# Changing a nanobody against TusB, one residue at a time

How can a binder cover an oily patch while satisfying the polar groups around it? That is the problem at this site on sulfurtransferase complex subunit TusB from Candidatus Desantisbacteria, where nonpolar side chains lie among charges and amides.

The target sequence: MALYLVDKPNGEIAASVSAMDSDAKVVLIKDGVYLNPSTMHGKVYAMEDDVHARGLKDRLAGKAESIGYPQLVDLIVGNKVVNLA

The starting nanobody (VHH): DVQLVESGGGLVQAGGSLRLSCAASGFTGSDYIEYWGRQAPGKGREWVSGILSRNGETYYASSVKGRFTISRDNAKNTLYLQMNNLKPEDTALYYCATFDLDLSPYRPDNGYWGQGTQVTVSS

The predicted pose of the binder on its target:
């Protein structure tokens, strides 16, 4: 099962790669939090610090699970990581 | 190349203390996570404690909070784990690891970890 890290608003690439994995997990970090989670397959997470810094809490509410760094480390340890820089 | 070398493990009585060190070399990132993980015999890996490069914020697994303290000596490029009030269930291979959050340029692997140092806590 793959974990996709997305740090830029390149939604087409993230959507394409995650579509090949029905159990995909996507983590939006940095500027990746500007992406619309509805365009992605699988479970979508967003780093809460990055969301807060950009004022995007309301935009992402109910669309992506907000996580902290402990949760991010759990995901990194538990999955094959694919960065989508 | 990134190298992480752990030291400071050993055999200790329950209630005792150990200080683990992780000497890092070859890493040049500016935005990364450093953490200690552990793996007990017949169990999966779990994270224990971490520190963020960007702001120095620390975090701990609930099983070790209040007993373990992570710290970093930037001048020596060394990560530490102070382990107090050790319990038999803390027995594991302890490893340090980094994960580079700077995803550009693309690399197939953003994570690095050492070979680990054994900690054995006798009752």
């Amino acid at each position: 099962m793959a974990l996709y890290l997305v740090d830029k608003p390149n939604g087409e690439i993230a959507a394409s790669v995650s579509a090949m994995d029905s159990d995909a997990k996507v983590v939006l970090i940095k500027d990746g939090v500007y992406l619309n989670p509805s365009t992605m397959h699988g479970k979508v997470y967003a780093m809460e610090d990055d969301v807060h810094a950009r004022g995007l809490k309301d935009r992402l509410a109910g669309k992506a699970e907000s996580i902290g760094y402990p949760q991010l480390v759990d995901l990194i340890v538990g999955n094959k990581v694919v960065n989508l820089a | 190349d990134v190298q992480l070398v752990e030291s400071g493990g050993g055999l200790v009585q329950a209630g005792g203390s150990l200080r683990l060190s992780c000497a890092a070399s070859g890493f040049t990132g500016s935005d990364y996570i450093e953490y200690w993980g552990r793996q007990a015999p017949g169990k999966g890996r779990e994270w224990v404690s971490g520190i963020l490069s960007r702001n120095g914020e620390t975090y701990y697994a609930s099983s070790v909070k209040g007993r373990f303290t992570i710290s970093r000596d930037n001048a020596k490029n060394t990560l530490y784990l102070q382990m107090n009030n050790l319990k038999p269930e803390d027995t594991a291979l302890y490893y340090c690891a980094t994960f580079d959050l700077d995803l550009s340029p693309y690399r197939p692997d953003n994570g690095y970890w050492g070979q680990g140092t054994q900690v054995t806590v006798s009752s």

Every structure and outcome here comes from a prediction model, and no binding has been measured. Each round changes the parent sequence, the best binder so far. Numbering runs sequentially along each chain, without an antibody scheme.

## Round 1: L103I

Q: In the binder's CDR3 loop, L103 rests against target L5, D7, I29 and N83. Is L103I expected to increase affinity?

A: No, affinity is expected to stay similar. Isoleucine keeps those contacts, probably because it matches leucine's size and oiliness. Binder S104 switches hydrogen-bond partners from target K8 to N83. The parent sequence stays.

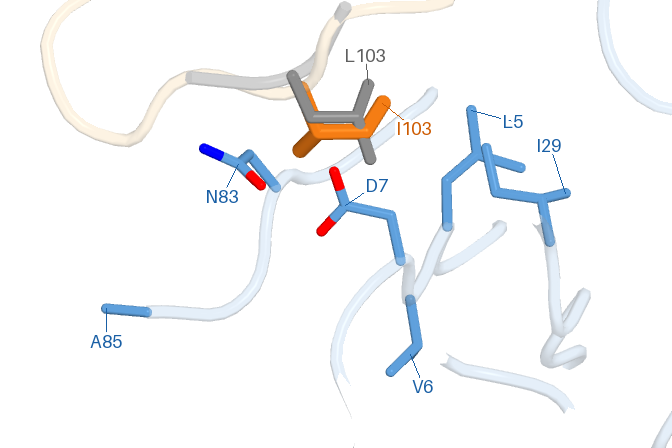
L103I, with the old side chain gray, the new one orange, and target residues including L5 and I29 blue. Throughout, dashed lines are the polar contacts of just the one model drawn; the discussion ignores those that don't recur across predictions.

## Round 2: L103P

Q: Can L103P, replacing that same leucine, out-bind the parent sequence in the model?

A: No, it falls short. Proline touches target D7 and N83 but loses L5 and I29, suggesting its ring lacks the reach.

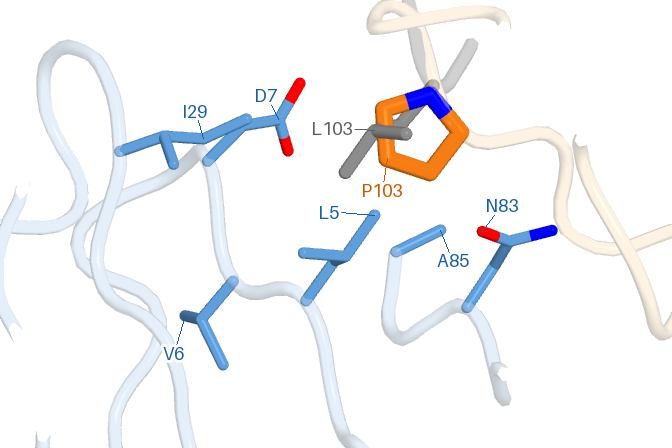
L103P beside target L5, D7, I29 and N83.

## Round 3: N110S

Q: Binder N110, in CDR3, hydrogen-bonds to target N83. Does N110S retain, exceed or fall short of the parent sequence's predicted binding?

A: It exceeds it and is carried forward. Serine keeps the bond, and binder P108 gains a backbone-to-backbone bond with target N83, although S104 loses target K8. The shorter side chain may let the loop settle closer.

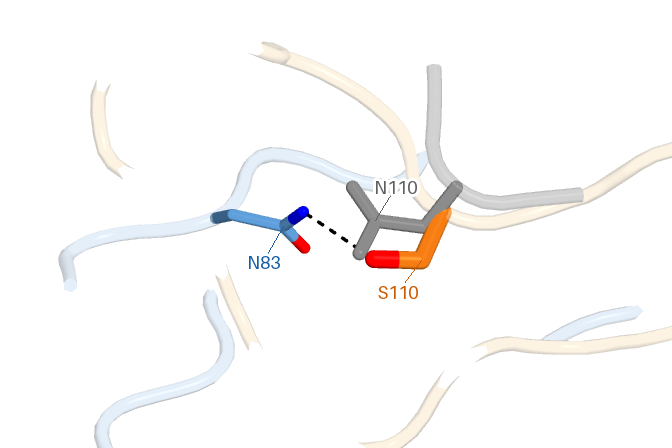
N110S beside target N83.

## Round 4: L52N

Q: Binder L52, in CDR2, leans on target Y69. Does L52N lose or gain predicted affinity?

A: It loses affinity. Asparagine still touches Y69, and binder I33 gains target L72. However, hydrogen bonds from binder R54 to Y69 and P108 to target N83 disappear, possibly contributing here.

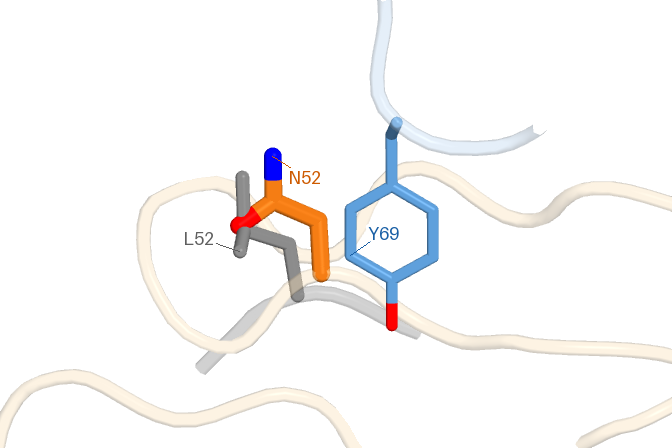
L52N beside target Y69.

## Round 5: D31T

Q: Binder D31, in CDR1, forms a salt bridge with target K30. True or false: D31T is predicted to bind less tightly.

A: True, far less tightly. The model cannot place this variant reliably, so blaming the lost negative charge remains an inference.

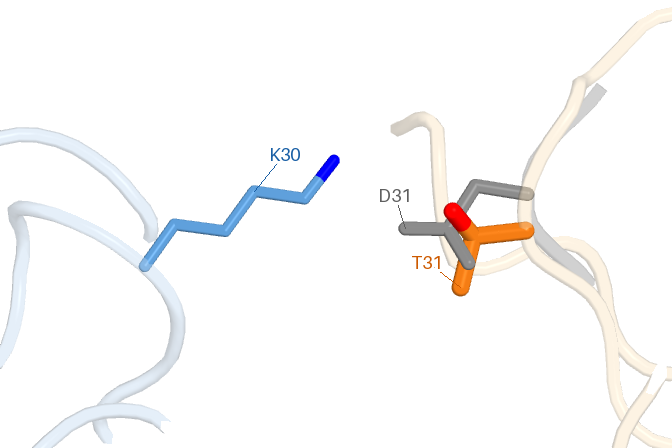
D31T with target K30.

## Round 6: D109L

Q: Binder D109, in CDR3, only grazes target V81 and N83. Is D109L expected to increase affinity?

A: No, a large decrease is expected. Leucine meets target I76 and V81, but the binder shifts: its F99 loses target L5 and V81, and its W47 stops packing against target D74. The new packing apparently displaces better packing.

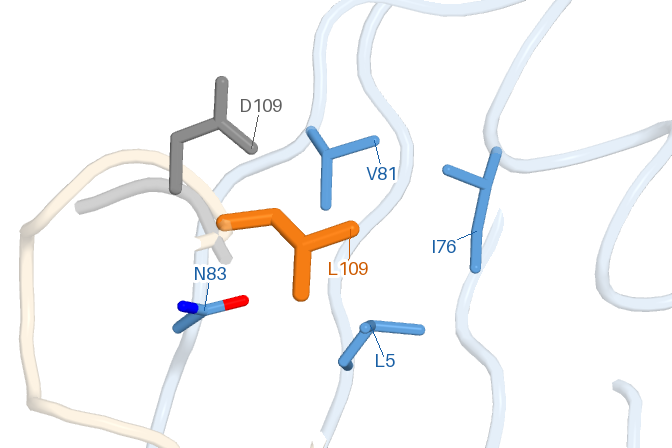
D109L among target L5, I76, V81 and N83.

## Round 7: P108L

Q: Binder P108 pairs backbone to backbone with target N83. Can P108L out-bind the parent sequence in the model?

A: No, it ties, and proline stays. The bond survives, plausibly because it needs only main-chain atoms.

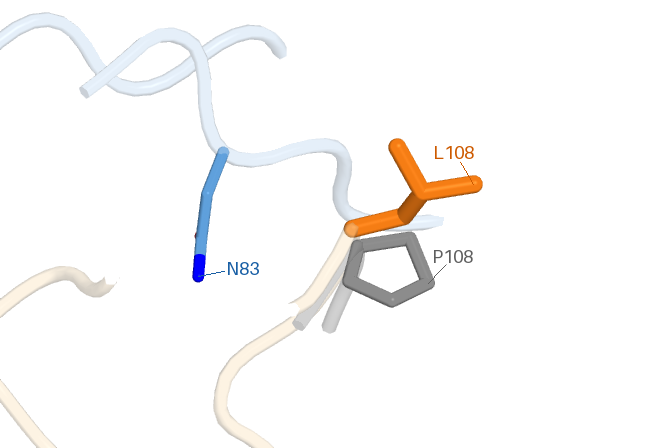
P108L beside target N83.

## Round 8: Y106D

Q: Binder Y106, in CDR3, initially touches target N83 but by now has no consistent contact. Does Y106D retain, exceed or fall short of the parent sequence's predicted binding?

A: It exceeds it and is kept. Aspartate finds no steady partner either, but the backbones of binder S104 and P108 gain hydrogen bonds to target N83. The benefit may come through loop shape.

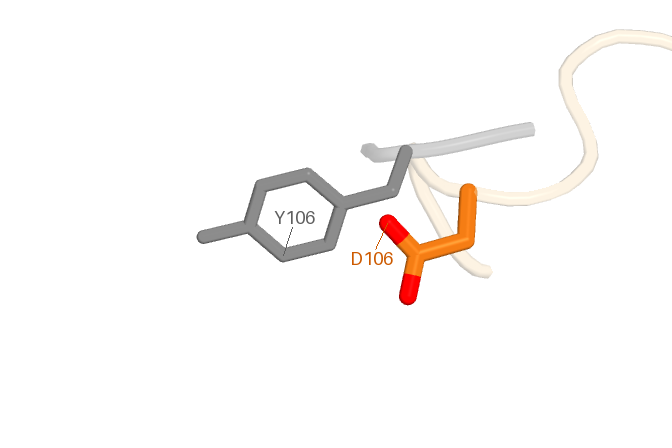
Y106D, with no target residue close enough to draw.

## Round 9: L52N

Q: With Y106D in place, binder L52 still touches target Y69. Does L52N lose or gain predicted affinity?

A: It loses a great deal. The Y69 contact persists, binder I33 reaches target L72, and binder R54 gains a salt bridge with target D50. These contacts do not explain the drop.

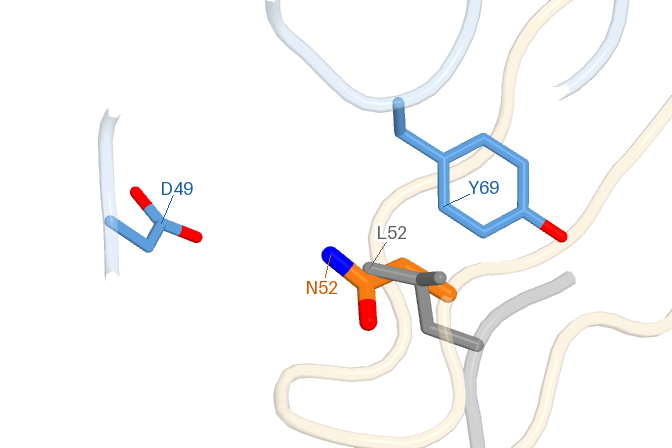
L52N beside target D49 and Y69.

## Round 10: L103R

Q: Binder L103 sits against target L5, D7, I29 and N83. True or false: L103R is predicted to bind less tightly.

A: True, by a wide margin. Arginine keeps L5 and D7, adding a backbone hydrogen bond to D7, but loses I29 and N83. Binder P108 and S110 also lose their N83 bonds. A long, charged side chain probably fits this partly oily spot poorly.

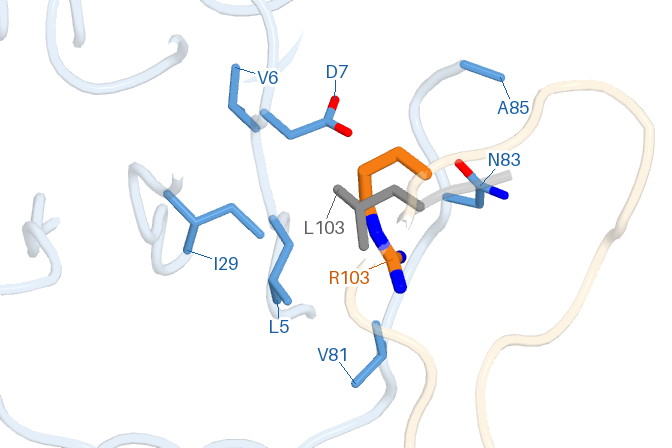
L103R among target L5, D7, I29 and N83.

## Round 11: I33M

Q: Binder I33, in CDR1, contacts target Y69 and V73. Is I33M expected to increase affinity?

A: No, a decrease is expected. Methionine keeps both and adds target L72, but its flexible chain may suit this helix less well than compact isoleucine.

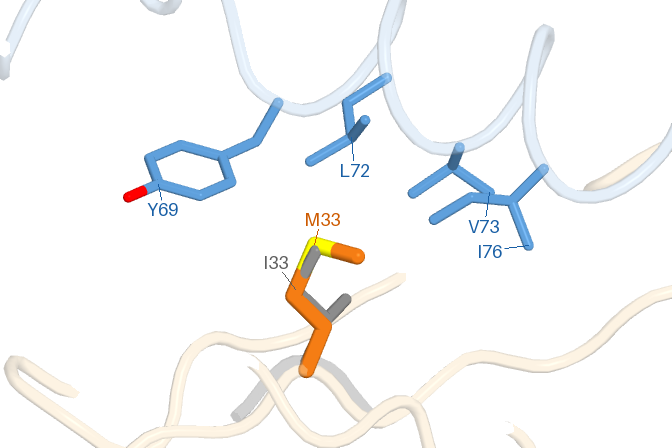
I33M beside target Y69, L72, V73 and I76.

## Round 12: F99I

Q: Binder F99, in CDR3, spans target L5, I76 and V81. Can F99I out-bind the parent sequence in the model?

A: No, it falls far short. Only the I76 contact remains, and binder W47, S104 and P108 lose contacts too. Isoleucine seems too small to bridge the target's helix and strands.

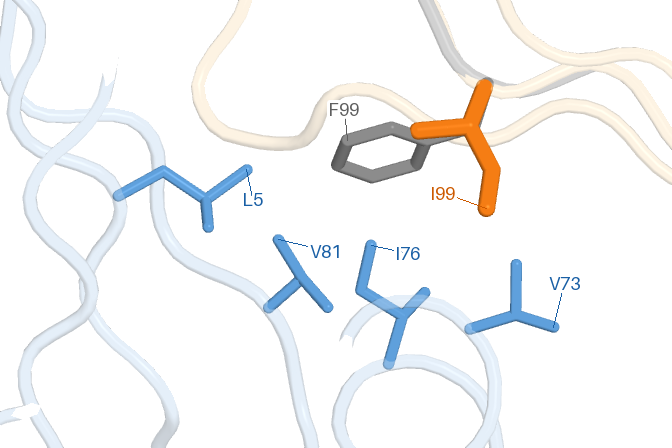
F99I among target L5, V73, I76 and V81.

## Round 13: S104T

Q: Binder S104 hydrogen-bonds through its backbone to target N83. Does S104T retain, exceed or fall short of the parent sequence's predicted binding?

A: It falls far short. Threonine merely brushes target N83 and A85, and binder P108 loses a bond to N83. The loop may have little room for anything larger than serine.

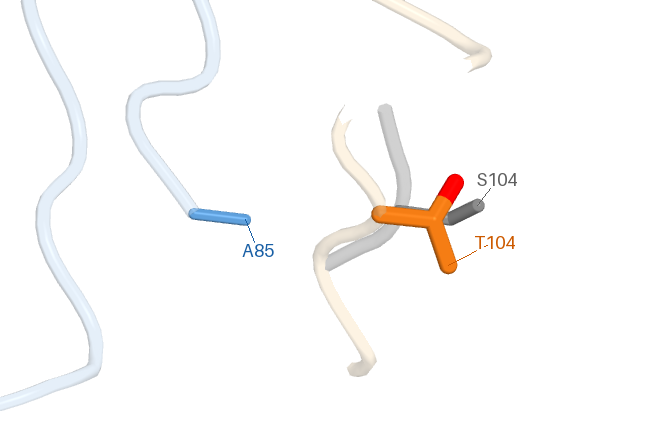
S104T beside target A85.

## Round 14: Y59F

Q: Binder Y59, in CDR2, lies against target Y69 and P70. Does Y59F lose or gain predicted affinity?

A: It gains affinity and joins the parent sequence. Phenylalanine keeps both contacts and adds target V73. Dropping the hydroxyl probably helps the ring settle onto this nonpolar helix face.

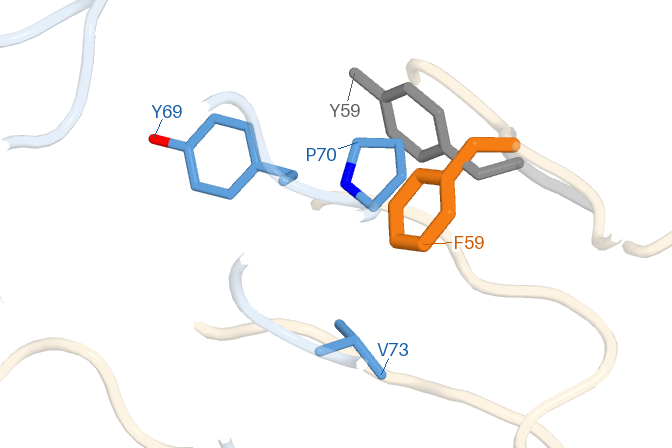
Y59F beside target Y69, P70 and V73.

## Round 15: L52N

Q: Binder L52 now shares target Y69 with F59. True or false: L52N is predicted to bind less tightly.

A: False, predicted binding is roughly equal, and leucine stays. The contact changes match round 9, so they cannot explain the difference. Perhaps F59 makes the leucine less necessary.

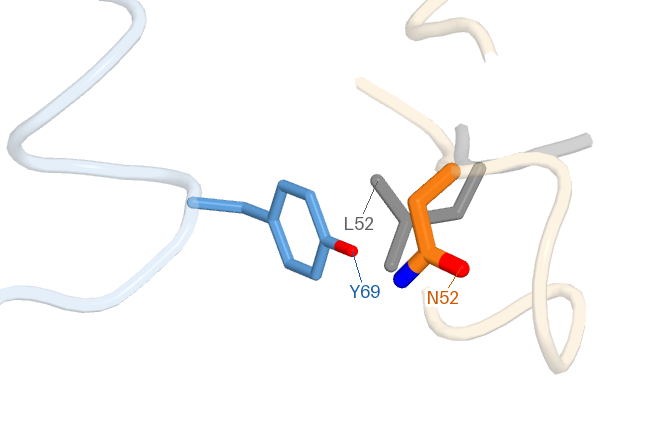
L52N beside target Y69.

## Round 16: S104D

Q: Binder S104 still makes its backbone bond to target N83. Is S104D expected to increase affinity?

A: No, a decrease is expected. Aspartate only skims target N83 and A85, while binder R107 and P108 lose backbone bonds to N83. As with threonine, a larger side chain seems to disturb the loop.

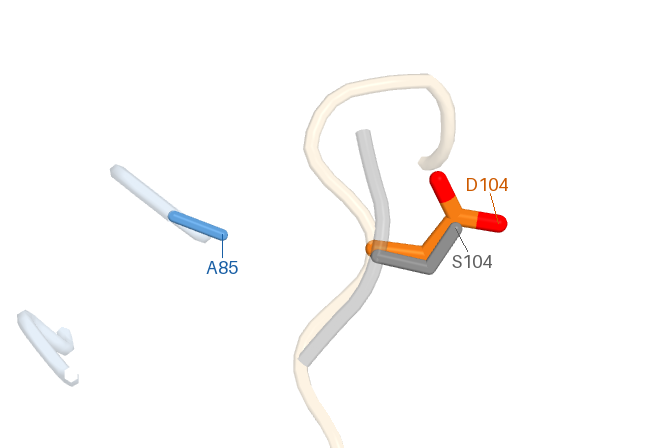
S104D beside target A85.

## Round 17: I33F

Q: Binder I33 nestles against target Y69 and V73. Can I33F out-bind the parent sequence in the model?

A: No, it falls far short. The ring keeps both and adds target I76. As with methionine, extra contact brings no benefit, suggesting that space is limited.

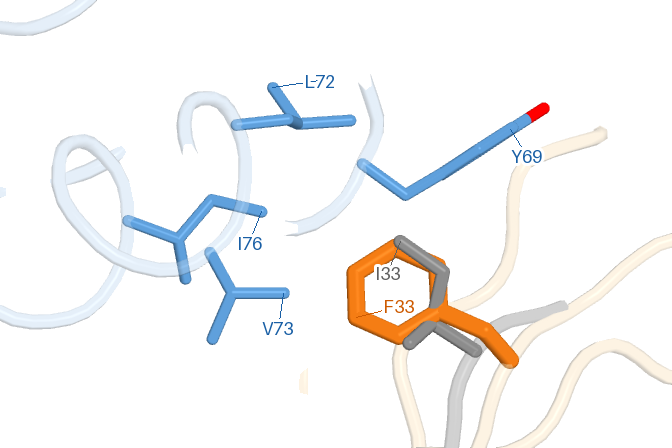
I33F beside target Y69, L72, V73 and I76.

## The final design: N110S+Y106D+Y59F

The best design carries N110S+Y106D+Y59F. It is predicted to bind far better than the start, with a confidently modelled interface.

Its sequence: DVQLVESGGGLVQAGGSLRLSCAASGFTGSDYIEYWGRQAPGKGREWVSGILSRNGETFYASSVKGRFTISRDNAKNTLYLQMNNLKPEDTALYYCATFDLDLSPDRPDSGYWGQGTQVTVSS

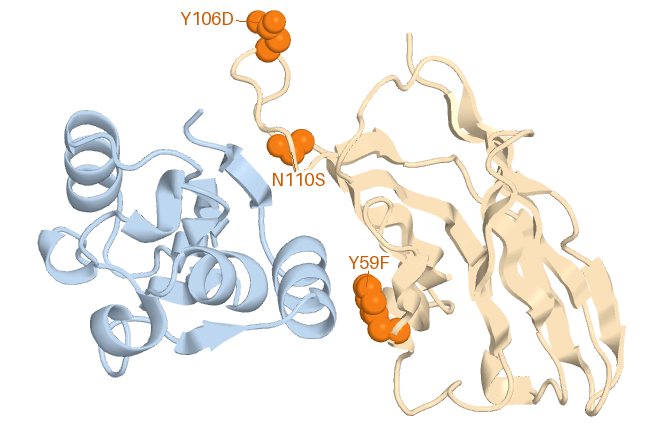
The final complex, with the target pale blue, the binder pale orange and the N110S+Y106D+Y59F side chains as orange spheres.

## What this target wants

The predictions favor well-fitted nonpolar cover for the target helix from Y69 to V77, supplied by binder I33, Y35, W47 and F59. Position 33 prefers isoleucine to longer or bulkier groups, and 59 prefers a ring without a hydroxyl. Leucine is the safer choice at 52, although asparagine ties once F59 is present. Near target L5, the model favors a large aromatic at binder 99 and leucine or isoleucine at 103.

At the polar edge, the favored design pairs binder D31 and D102 with target K30, and hydrogen-bonds CDR3 to target N83, largely through its backbone. Serines at binder 104 and 110 and aspartate at 106 appear to support that arrangement. The predictions argue against removing the charge at 31, enlarging 104, placing proline or arginine at 103, or putting leucine at 109, where new contacts come at the expense of existing ones.